# Designing a minibinder against a bacterial flavin reductase

The target is a bacterial flavin reductase: MNDTAADPSAGDGTGTDPIDPGEFRRVLGHFPTGVTVVTGVGPDGHVGMAIGSFASVSLDPPLVMFCPGRTSTSWQAIRQGGRFCVNVLGADQKHVCDIFARSGEDKFAGVTVRTEATGAPVIEGSLAWIDCDIHAVFDGGDHEIVVGRVRALGTDDTAGGAGPLLFYKGGYGTFREL

The starting design is a 73-residue minibinder: MPPSFEIYVPIDLDPDNDLSLRGNPLDNRAYDLKEEARRRGVTDVTIHTFNSPDPDDEAAVEAQLDELEAYLR

Predicted starting complex, target first:
């Protein structure tokens, strides 16, 4: 019986090697995302957080998704409210991303918002907004998988002509046509 | 005696920042260099990540990464 256990090196023969979190981030960084702020109304007012995991799910019914961390108190507040808006950020809105990417009070002090269909804040200057009810929430390990039923959506043609805010290999950029 | 590299990379792991699952530019650069080092047989490269938004921590890691990159060139 061969016992080579206790070697933490990758490829130790246990059948499942741990994935180095840094290698995980390096590899996943090759897949570019947009940058969104997901907003809602919690028990103490407007809440929001920065989200890169946004994706479309279904046309019929119209469904979208995002994956918040379980320890985000902003997410916990959005979940209690049951409604949210996905705000798609423009390239001129990295400062908005920076505001919502940090836990803390009063994220909305420097941000102008309105409402559309659900009461969730729509951030002025966003390229697009997707206003949702929470449809379902699934386990995602240290995150959850949130499916939203789209109630209304739109674009803002006046939201700066600079294009989208993109996230790639840990840095921010924008779209350039080939 | 083969050299060893200890690199200390700050990363902001705030729970409201879902983008952190993809790291930051210095984190991505560090692990790219570690993979390049491995391909060249330089295997004593250890990256330590820690939660910090402090820009002074970024400057320190840039110097460490420049040193490793110069060694690999």
């Amino acid at each position: 019986m061969n016992d080579t256990a206790a070697d933490p090196s990758a490829g130790d023969g246990t059948g499942t090697d741990p994935i180095d979190p840094g290698e995980f981030r390096r590899v996943l960084g090759h897949f570019p995302t947009g940058v969104t702020v997901v907003t809602g109304v919690g028990p103490d007012g407007h809440v929001g957080m920065a989200i890169g995991s946004f994706a479309s799910v279904s046309l019929d019914p119209p469904l979208v998704m995002f994956c918040p961390g379980r320890t985000s108190t902003s997410w916990q507040a959005i979940r209690q409210g049951g409604r949210f808006c996905v705000n798609v950020l423009g390239a001129d809105q990295k400062h908005v991303c920076d505001i919502f990417a940090r836990s803390g009070e009063d994220k909305f002090a420097g941000v102008t918002v309105r409402t559309e269909a659900t009461g969730a804040p729509v951030i002025e200057g966003s390229l697009a907004w997707i206003d949702c009810d929470i449809h379902a929430v699934f386990d995602g390990g240290d995150h959850e998988i949130v499916v939203g039923r789209v109630r209304a959506l739109g674009t803002d043609d006046t939201a700066g002509g600079a294009g989208p805010l993109l996230f790639y290999k840990g840095g921010y950029g924008t779209f350039r046509e080939l | 005696m083969p050299p060893s590299f200890e690199i200390y990379v700050p990363i902001d792991l705030d729970p409201d920042n879902d983008l952190s699952l993809r790291g930051n530019p210095l984190d991505n650069r560090a692990y790219d260099l570690k993979e390049e080092a491995r391909r060249r047989g330089v295997t004593d490269v250890t990256i330590h990540t820690f939660n910090s938004p402090d820009p002074d921590d970024e400057a320190a890691v840039e110097a460490q990464l420049d040193e490793l990159e110069a060694y690999l060139r």

A long binder loop runs past target Ala50 and Gly52, between a polar patch (Ser72, Ser74, Arg102, Lys107) and a hydrophobic one (Val35, Phe167, Tyr172). The binder's first helix faces a target helix carrying Arg25 and Arg26. Every structure and binding outcome here comes from computation, not measurement. Each variant is compared with the parent sequence, the best design so far, and substitutions are always in the binder.

1. Asp16→Ala with Leu19→Tyr, both in the loop, is predicted to be strongly deleterious, leaving no reliable pose. In the parent, Asp16 hydrogen-bonds to target Ser72 and Ser74 and pairs with Lys107, which alanine's methyl group cannot do. Tyrosine also adds bulk where Leu19 meets target Phe167 and Tyr172. Either change could be responsible.

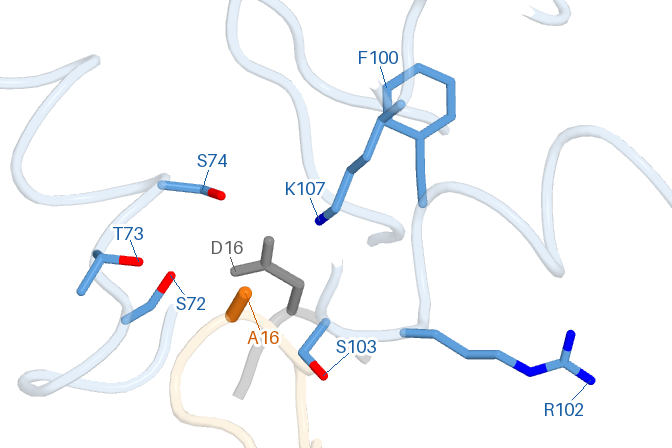
Asp16→Ala near target Ser72, Ser74 and Lys107, with the old side chain gray, the new one orange and target residues blue. Dashes in these pictures mark polar contacts in a single prediction; some don't hold up in repeat predictions, and the text doesn't count them.

2. With Pro25→Ala in the first helix and Asn51→Asp in the second strand, computed binding goes up. Proline merely rests against target Gly170, whereas alanine, which has the amide hydrogen proline lacks, forms a backbone hydrogen bond with it. That is the likelier cause, since position 51 makes no lasting contact either way. Both substitutions enter the parent sequence.

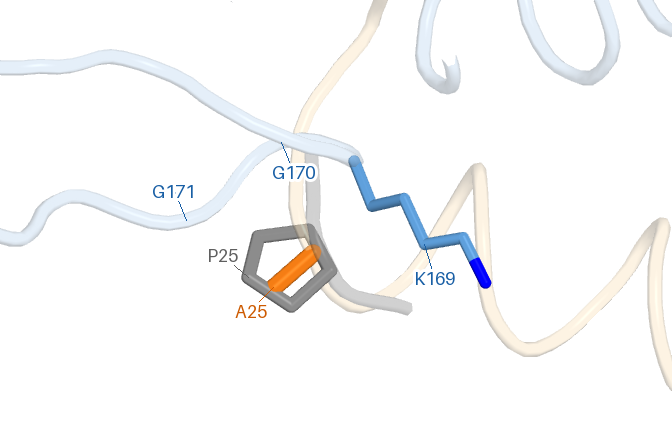
Pro25→Ala beside target Lys169, Gly170 and Gly171.

3. Ile11→Tyr in the first strand, plus Asp16→Ile, Asp18→Gln and Arg22→Tyr in the loop, is predicted to destabilize the complex severely. No dependable pose emerges. Isoleucine cannot reproduce Asp16's polar bonds, and Asp18's bonds to target Gly52 and Ser53 are also at risk, but the four effects cannot be separated.

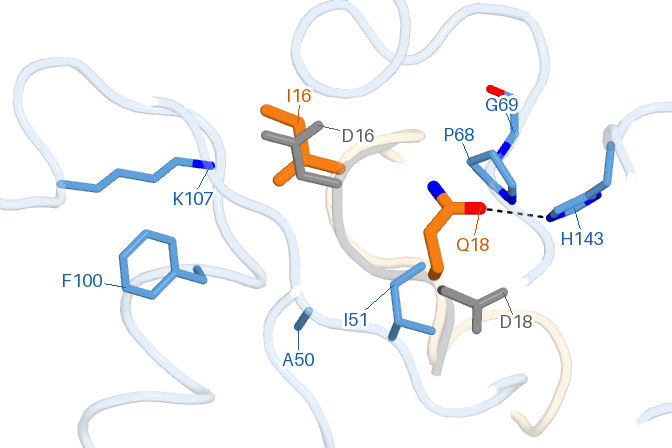
Asp16→Ile and Asp18→Gln with target Ala50, Ile51, Phe100 and Lys107.

4. Arg22→His and Ala25→Ile are together predicted to be neutral, so the parent stands. Histidine keeps arginine's hydrogen bond to the backbone of target Leu28 and its contact with Phe167. Isoleucine preserves the backbone bond to target Gly170. Both positions seem to tolerate replacements that retain these interactions.

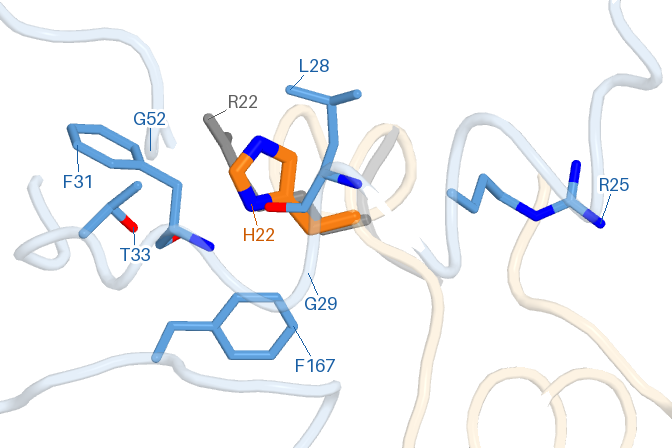
Arg22→His among target Leu28, Gly29, Phe31 and Phe167.

5. Computed binding hardly moves with Asp16→Glu and, in the helix, Tyr31→Trp. Glutamate still reaches target Ser72, Ser74 and Lys107, suggesting that the carboxylate matters more than its exact reach. Tryptophan spreads onto target Asp20 and Glu23 without evident profit. Neither is kept.

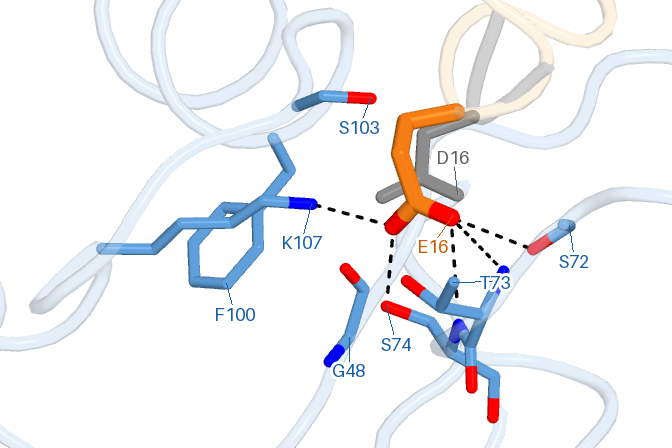
Asp16→Glu with target Ser72, Thr73, Ser74 and Lys107.

6. The variant carrying Asp18→Gly and Asp32→Glu is predicted to bind more tightly and becomes the parent. Glycine gives up aspartate's bonds to target Ser53, but its backbone now bonds to both Ala50 and Gly52. It may let the loop settle closer without burying a charge. On the helix, Glu32 keeps the salt bridge to target Arg26, and its share of the gain is unknown.

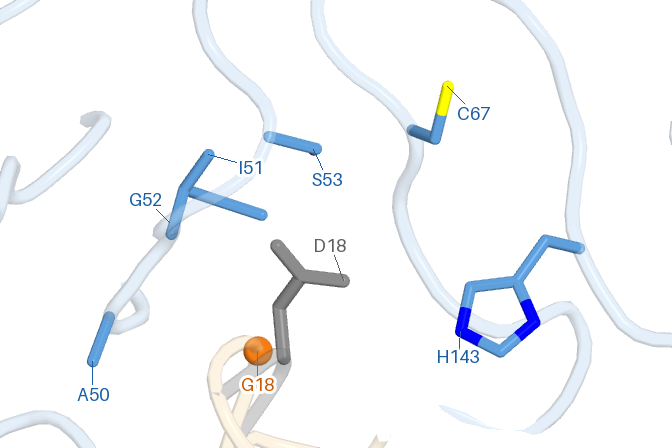
Asp18→Gly alongside target Ala50, Ile51, Gly52 and Ser53.

7. Asp16→Asn, Leu21→Asp and Glu35→Gln are expected to hurt badly, and the model cannot place the binder with confidence. Asparagine has aspartate's shape but no charge to offer target Lys107. The loop also loses the leucine lying against target His143, and the helix loses an acid near target Glu23. None is tested alone.

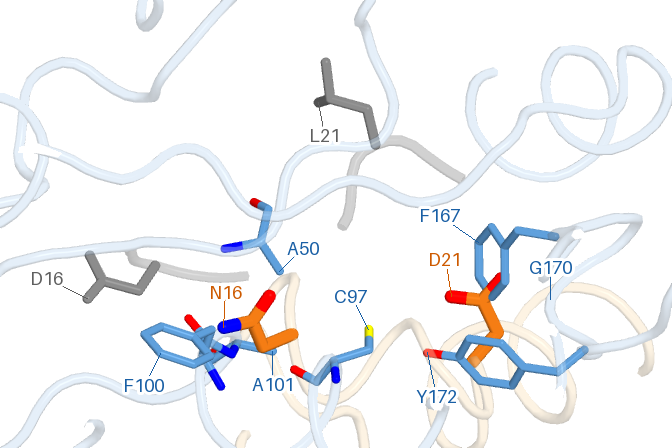
Asp16→Asn and Leu21→Asp, laid onto the parent's pose, with target Ala50, Phe100, Phe167 and Tyr172.

8. Computed binding goes down with Asp14→Tyr and Glu35→Asp. The loop's Asp14 hydrogen-bonds to both the side chain and backbone of target Ser103, while tyrosine only leans on Arg102. Those lost bonds probably explain the drop, as position 35 keeps its contacts, including the unfavorable approach to target Glu23.

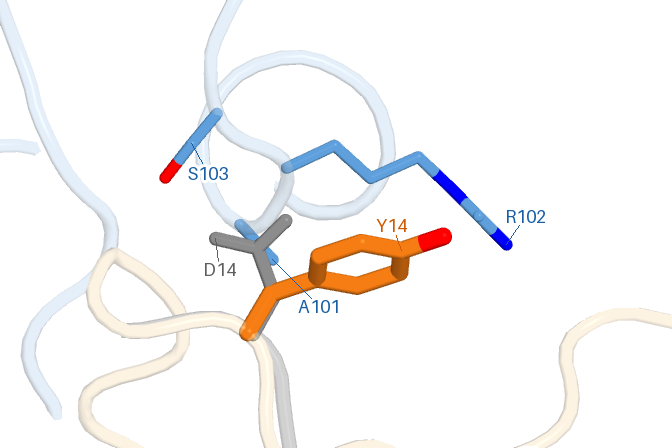
Asp14→Tyr next to target Ala101, Arg102 and Ser103.

9. Asn24→Leu, Asp27→Ser, Tyr31→His and Glu32→Asp, in and just before the helix, are predicted to be highly deleterious. The pose becomes uncertain. Serine cannot replace Asp27's salt bridge to target Arg25, and histidine offers Gly22 and Arg26 a smaller ring. Aspartate served at position 32 in earlier designs, making it a weaker suspect.

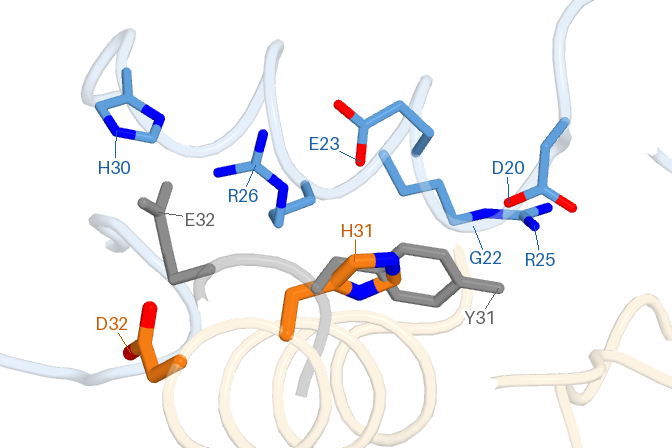
Tyr31→His and Glu32→Asp facing target Gly22, Arg25 and Arg26.

10. A variant with Asp27→Glu, Tyr31→His, Glu32→Ala and Glu35→Met is predicted to bind more weakly. Glu27 maintains the bridge to target Arg25, but the rest of the helix loosens. His31 no longer touches target Gly22, and Ala32 and Met35 both let go of Arg26, which plausibly accounts for the decline.

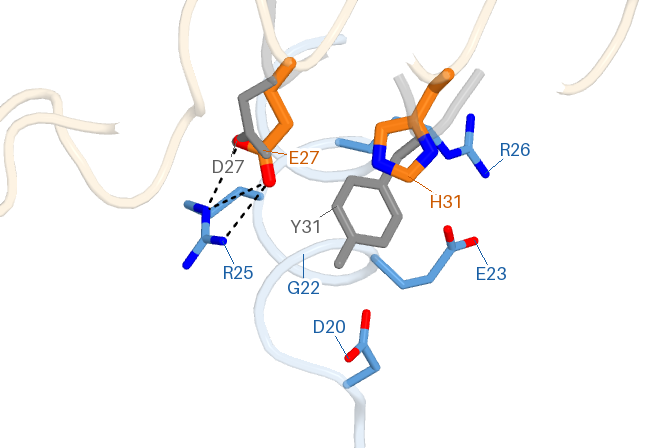
Tyr31→His and Asp27→Glu near target Gly22, Arg25 and Arg26.

11. Asp16→Gln with Glu32→Leu sends computed binding sharply down, with no trustworthy pose. The pair removes the acids that meet target Lys107 and Arg26. Glutamine is glutamate's uncharged counterpart, so the contrast with variant 5 points toward a need for charge at position 16, though Leu32 clouds the comparison.

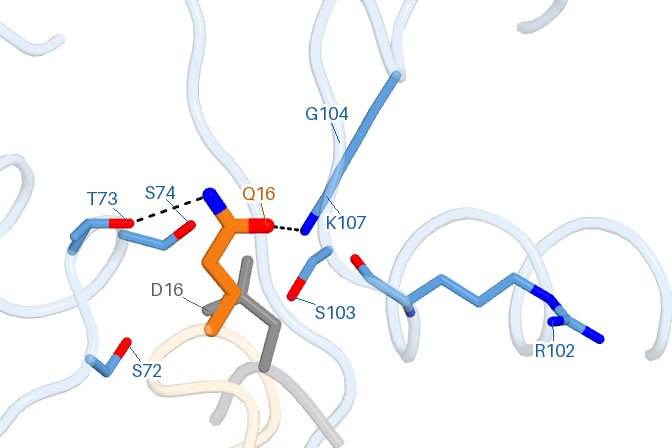
Asp16→Gln with target Ser72, Ser74 and Lys107.

12. Ile11→Gln, Pro15→Ile, Leu19→His and Asp27→Glu are predicted to weaken binding greatly. Histidine still touches target Phe167 and Tyr172, but its polar ring may suit that greasy surface poorly. Ile15 loses proline's contact with target Thr71, and binder Gly18 loses its bond to target Gly52, hinting at a shifted loop. Positions 11 and 27 change little.

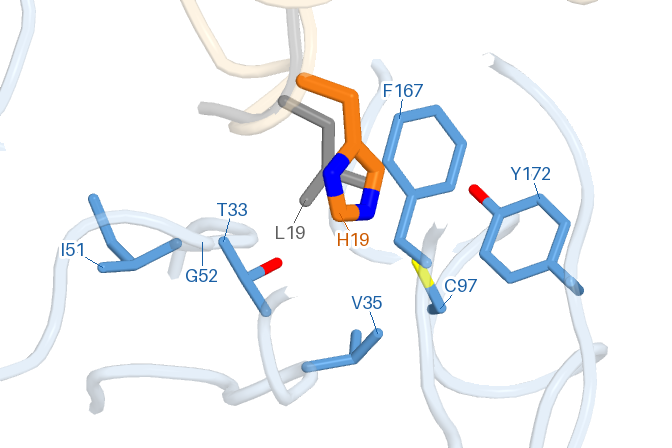
Leu19→His against target Val35, Phe167 and Tyr172.

13. Leu13→Glu, Glu35→Asn and Pro53→Leu are predicted to stabilize the complex, and all are carried forward. Asparagine replaces a like-charge encounter with target Glu23 by a hydrogen bond. In the loops, Leu53 sits more fully against target Arg102 and Glu13 grazes it. Relieved repulsion may contribute, though removing this charge did not rescue variants 7 or 10.

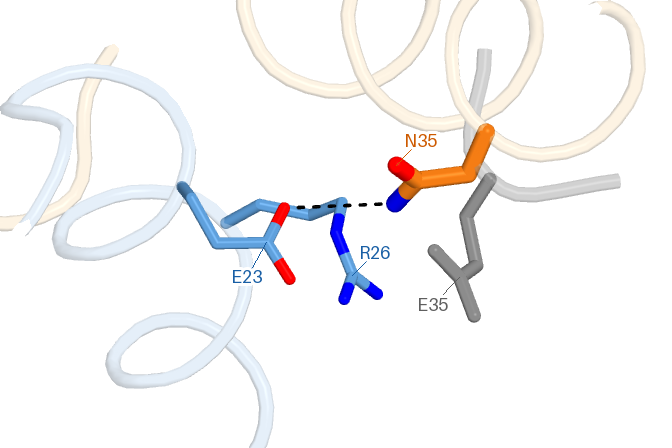
Glu35→Asn with target Glu23 and Arg26.

14. Ile11→Glu, Asn17→Phe, Leu21→Thr and Arg22→Ala are expected to hurt considerably, and no credible pose remains. Alanine is too short to cover target Leu28 and Phe167 as Arg22 does. The loop's contacts with target Ala101 (Asn17) and His143 (Leu21) may also suffer, while Ile11 has no stable contact to lose.

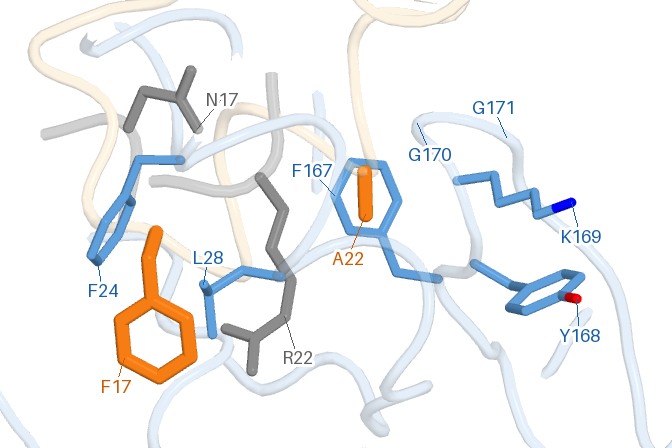
Arg22→Ala and Asn17→Phe, laid onto the parent's pose, with target Phe24, Leu28 and Phe167.

15. With Pro15→Asn, Gly18→Val and Tyr31→His, computed binding falls steeply. Valine reaches the hydrophobic patch, but glycine's backbone bonds to target Ala50 and Gly52 disappear, as though the branched side chain displaces the loop. Asn15 leaves target Thr71 and Ser72, and His31 lacks tyrosine's hydrogen bond to target Asp20. Binder Asp12 also loses its bridge to target Arg102.

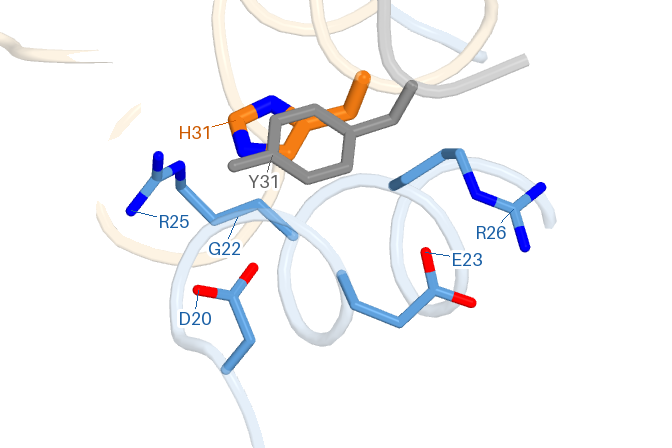
Tyr31→His near target Asp20, Gly22 and Arg26.

16. Asn24→Gln with Asn28→Ala is predicted to be strongly deleterious. At the start of the helix, both positions loosen their modest hold on target Lys169, and a few contacts elsewhere slip. These small changes do not explain so large a loss.

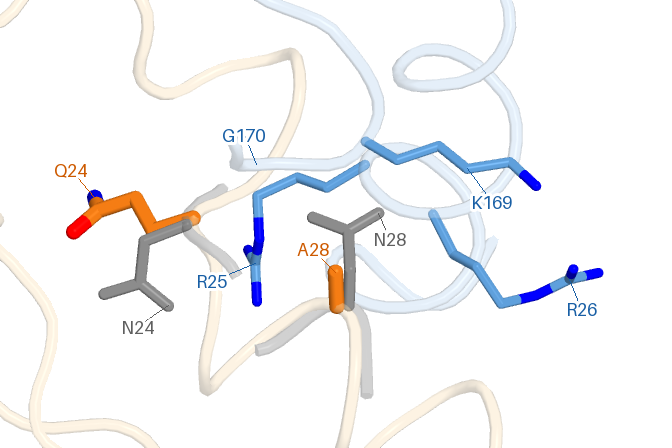
Asn28→Ala and Asn24→Gln with target Arg26, Lys169 and Gly170.

17. Ser20→Tyr, Asp27→Glu, Lys34→Arg and Arg40→Gln are predicted to be beneficial, giving a new parent. Where the loop's serine only brushes target Arg25, tyrosine lies against it and adds a hydrogen bond. On the helix, Arg34 gains a salt bridge to target Asp20. These seem the likeliest contributors, since Glu27 simply retains its bridge to target Arg25 and Gln40 makes no persistent contact.

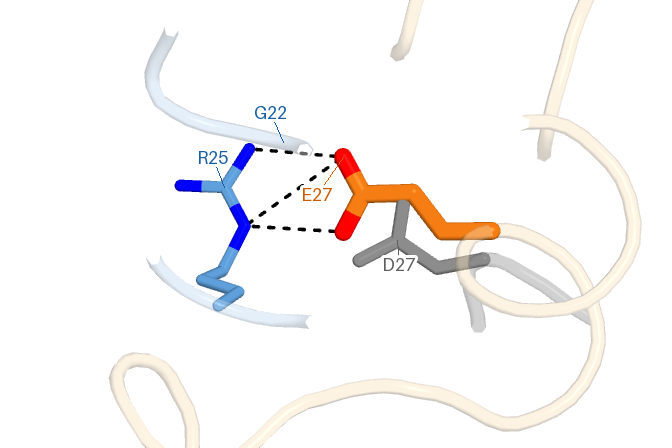
Asp27→Glu beside target Gly22 and Arg25.

18. The combination of Asn17→Arg, Arg22→Tyr, Glu27→Arg and Asp51→Tyr is predicted to bind far more weakly. Arg27 puts a positive charge beside target Arg25 in place of a salt bridge, and Tyr51 forfeits the bridge Asp51 now makes to target Arg102. Arg17 loses a backbone bond to target Ala101, while Tyr22 keeps arginine's contacts. Poorer charge matching is a plausible cause.

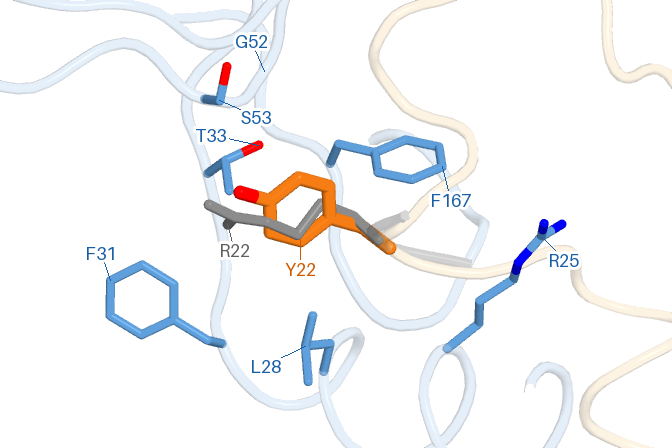
Arg22→Tyr among target Leu28, Phe31 and Phe167.

The best design is variant 17, which accumulates the substitutions of variants 2, 6, 13 and 17. It has a confidently modelled interface and is predicted to bind much more tightly than the start: MPPSFEIYVPIDEDPDNGLYLRGNALENRAYELRNEARRQGVTDVTIHTFDSLDPDDEAAVEAQLDELEAYLR

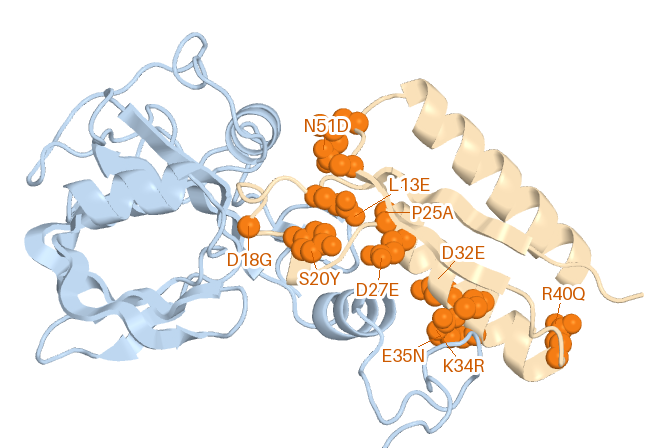
The final complex, with the target pale blue, the binder pale orange and side chains that differ from the start as orange spheres.

Because substitutions always came in groups, the lessons for single positions are inferences. In the binder's loop, the predictions favor an acid at 16 for target Ser72, Ser74 and Lys107, and Asp14 for target Ser103. They favor glycine at 18 for backbone pairing, leucine at 19 for the hydrophobic patch, and tyrosine at 20 against target Arg25. Arginine or histidine at 22 covers target Leu28 and Phe167.

Elsewhere, they favor complementary charges: acids at binder positions 12 and 51 for target Arg102, an acid at 27 for target Arg25, and Arg34 for target Asp20. The best design also keeps an acid at 32, Asn24 and Asn28, a large aromatic at 31, and a neutral hydrogen-bonding residue at 35 for target Glu23.

The changes to avoid, all found only in variants with weaker predicted binding, are an uncharged residue at 16, valine or glutamine at 18, histidine at 31, replacement of Pro15 or Leu19, and a positive charge at 27 facing target Arg25.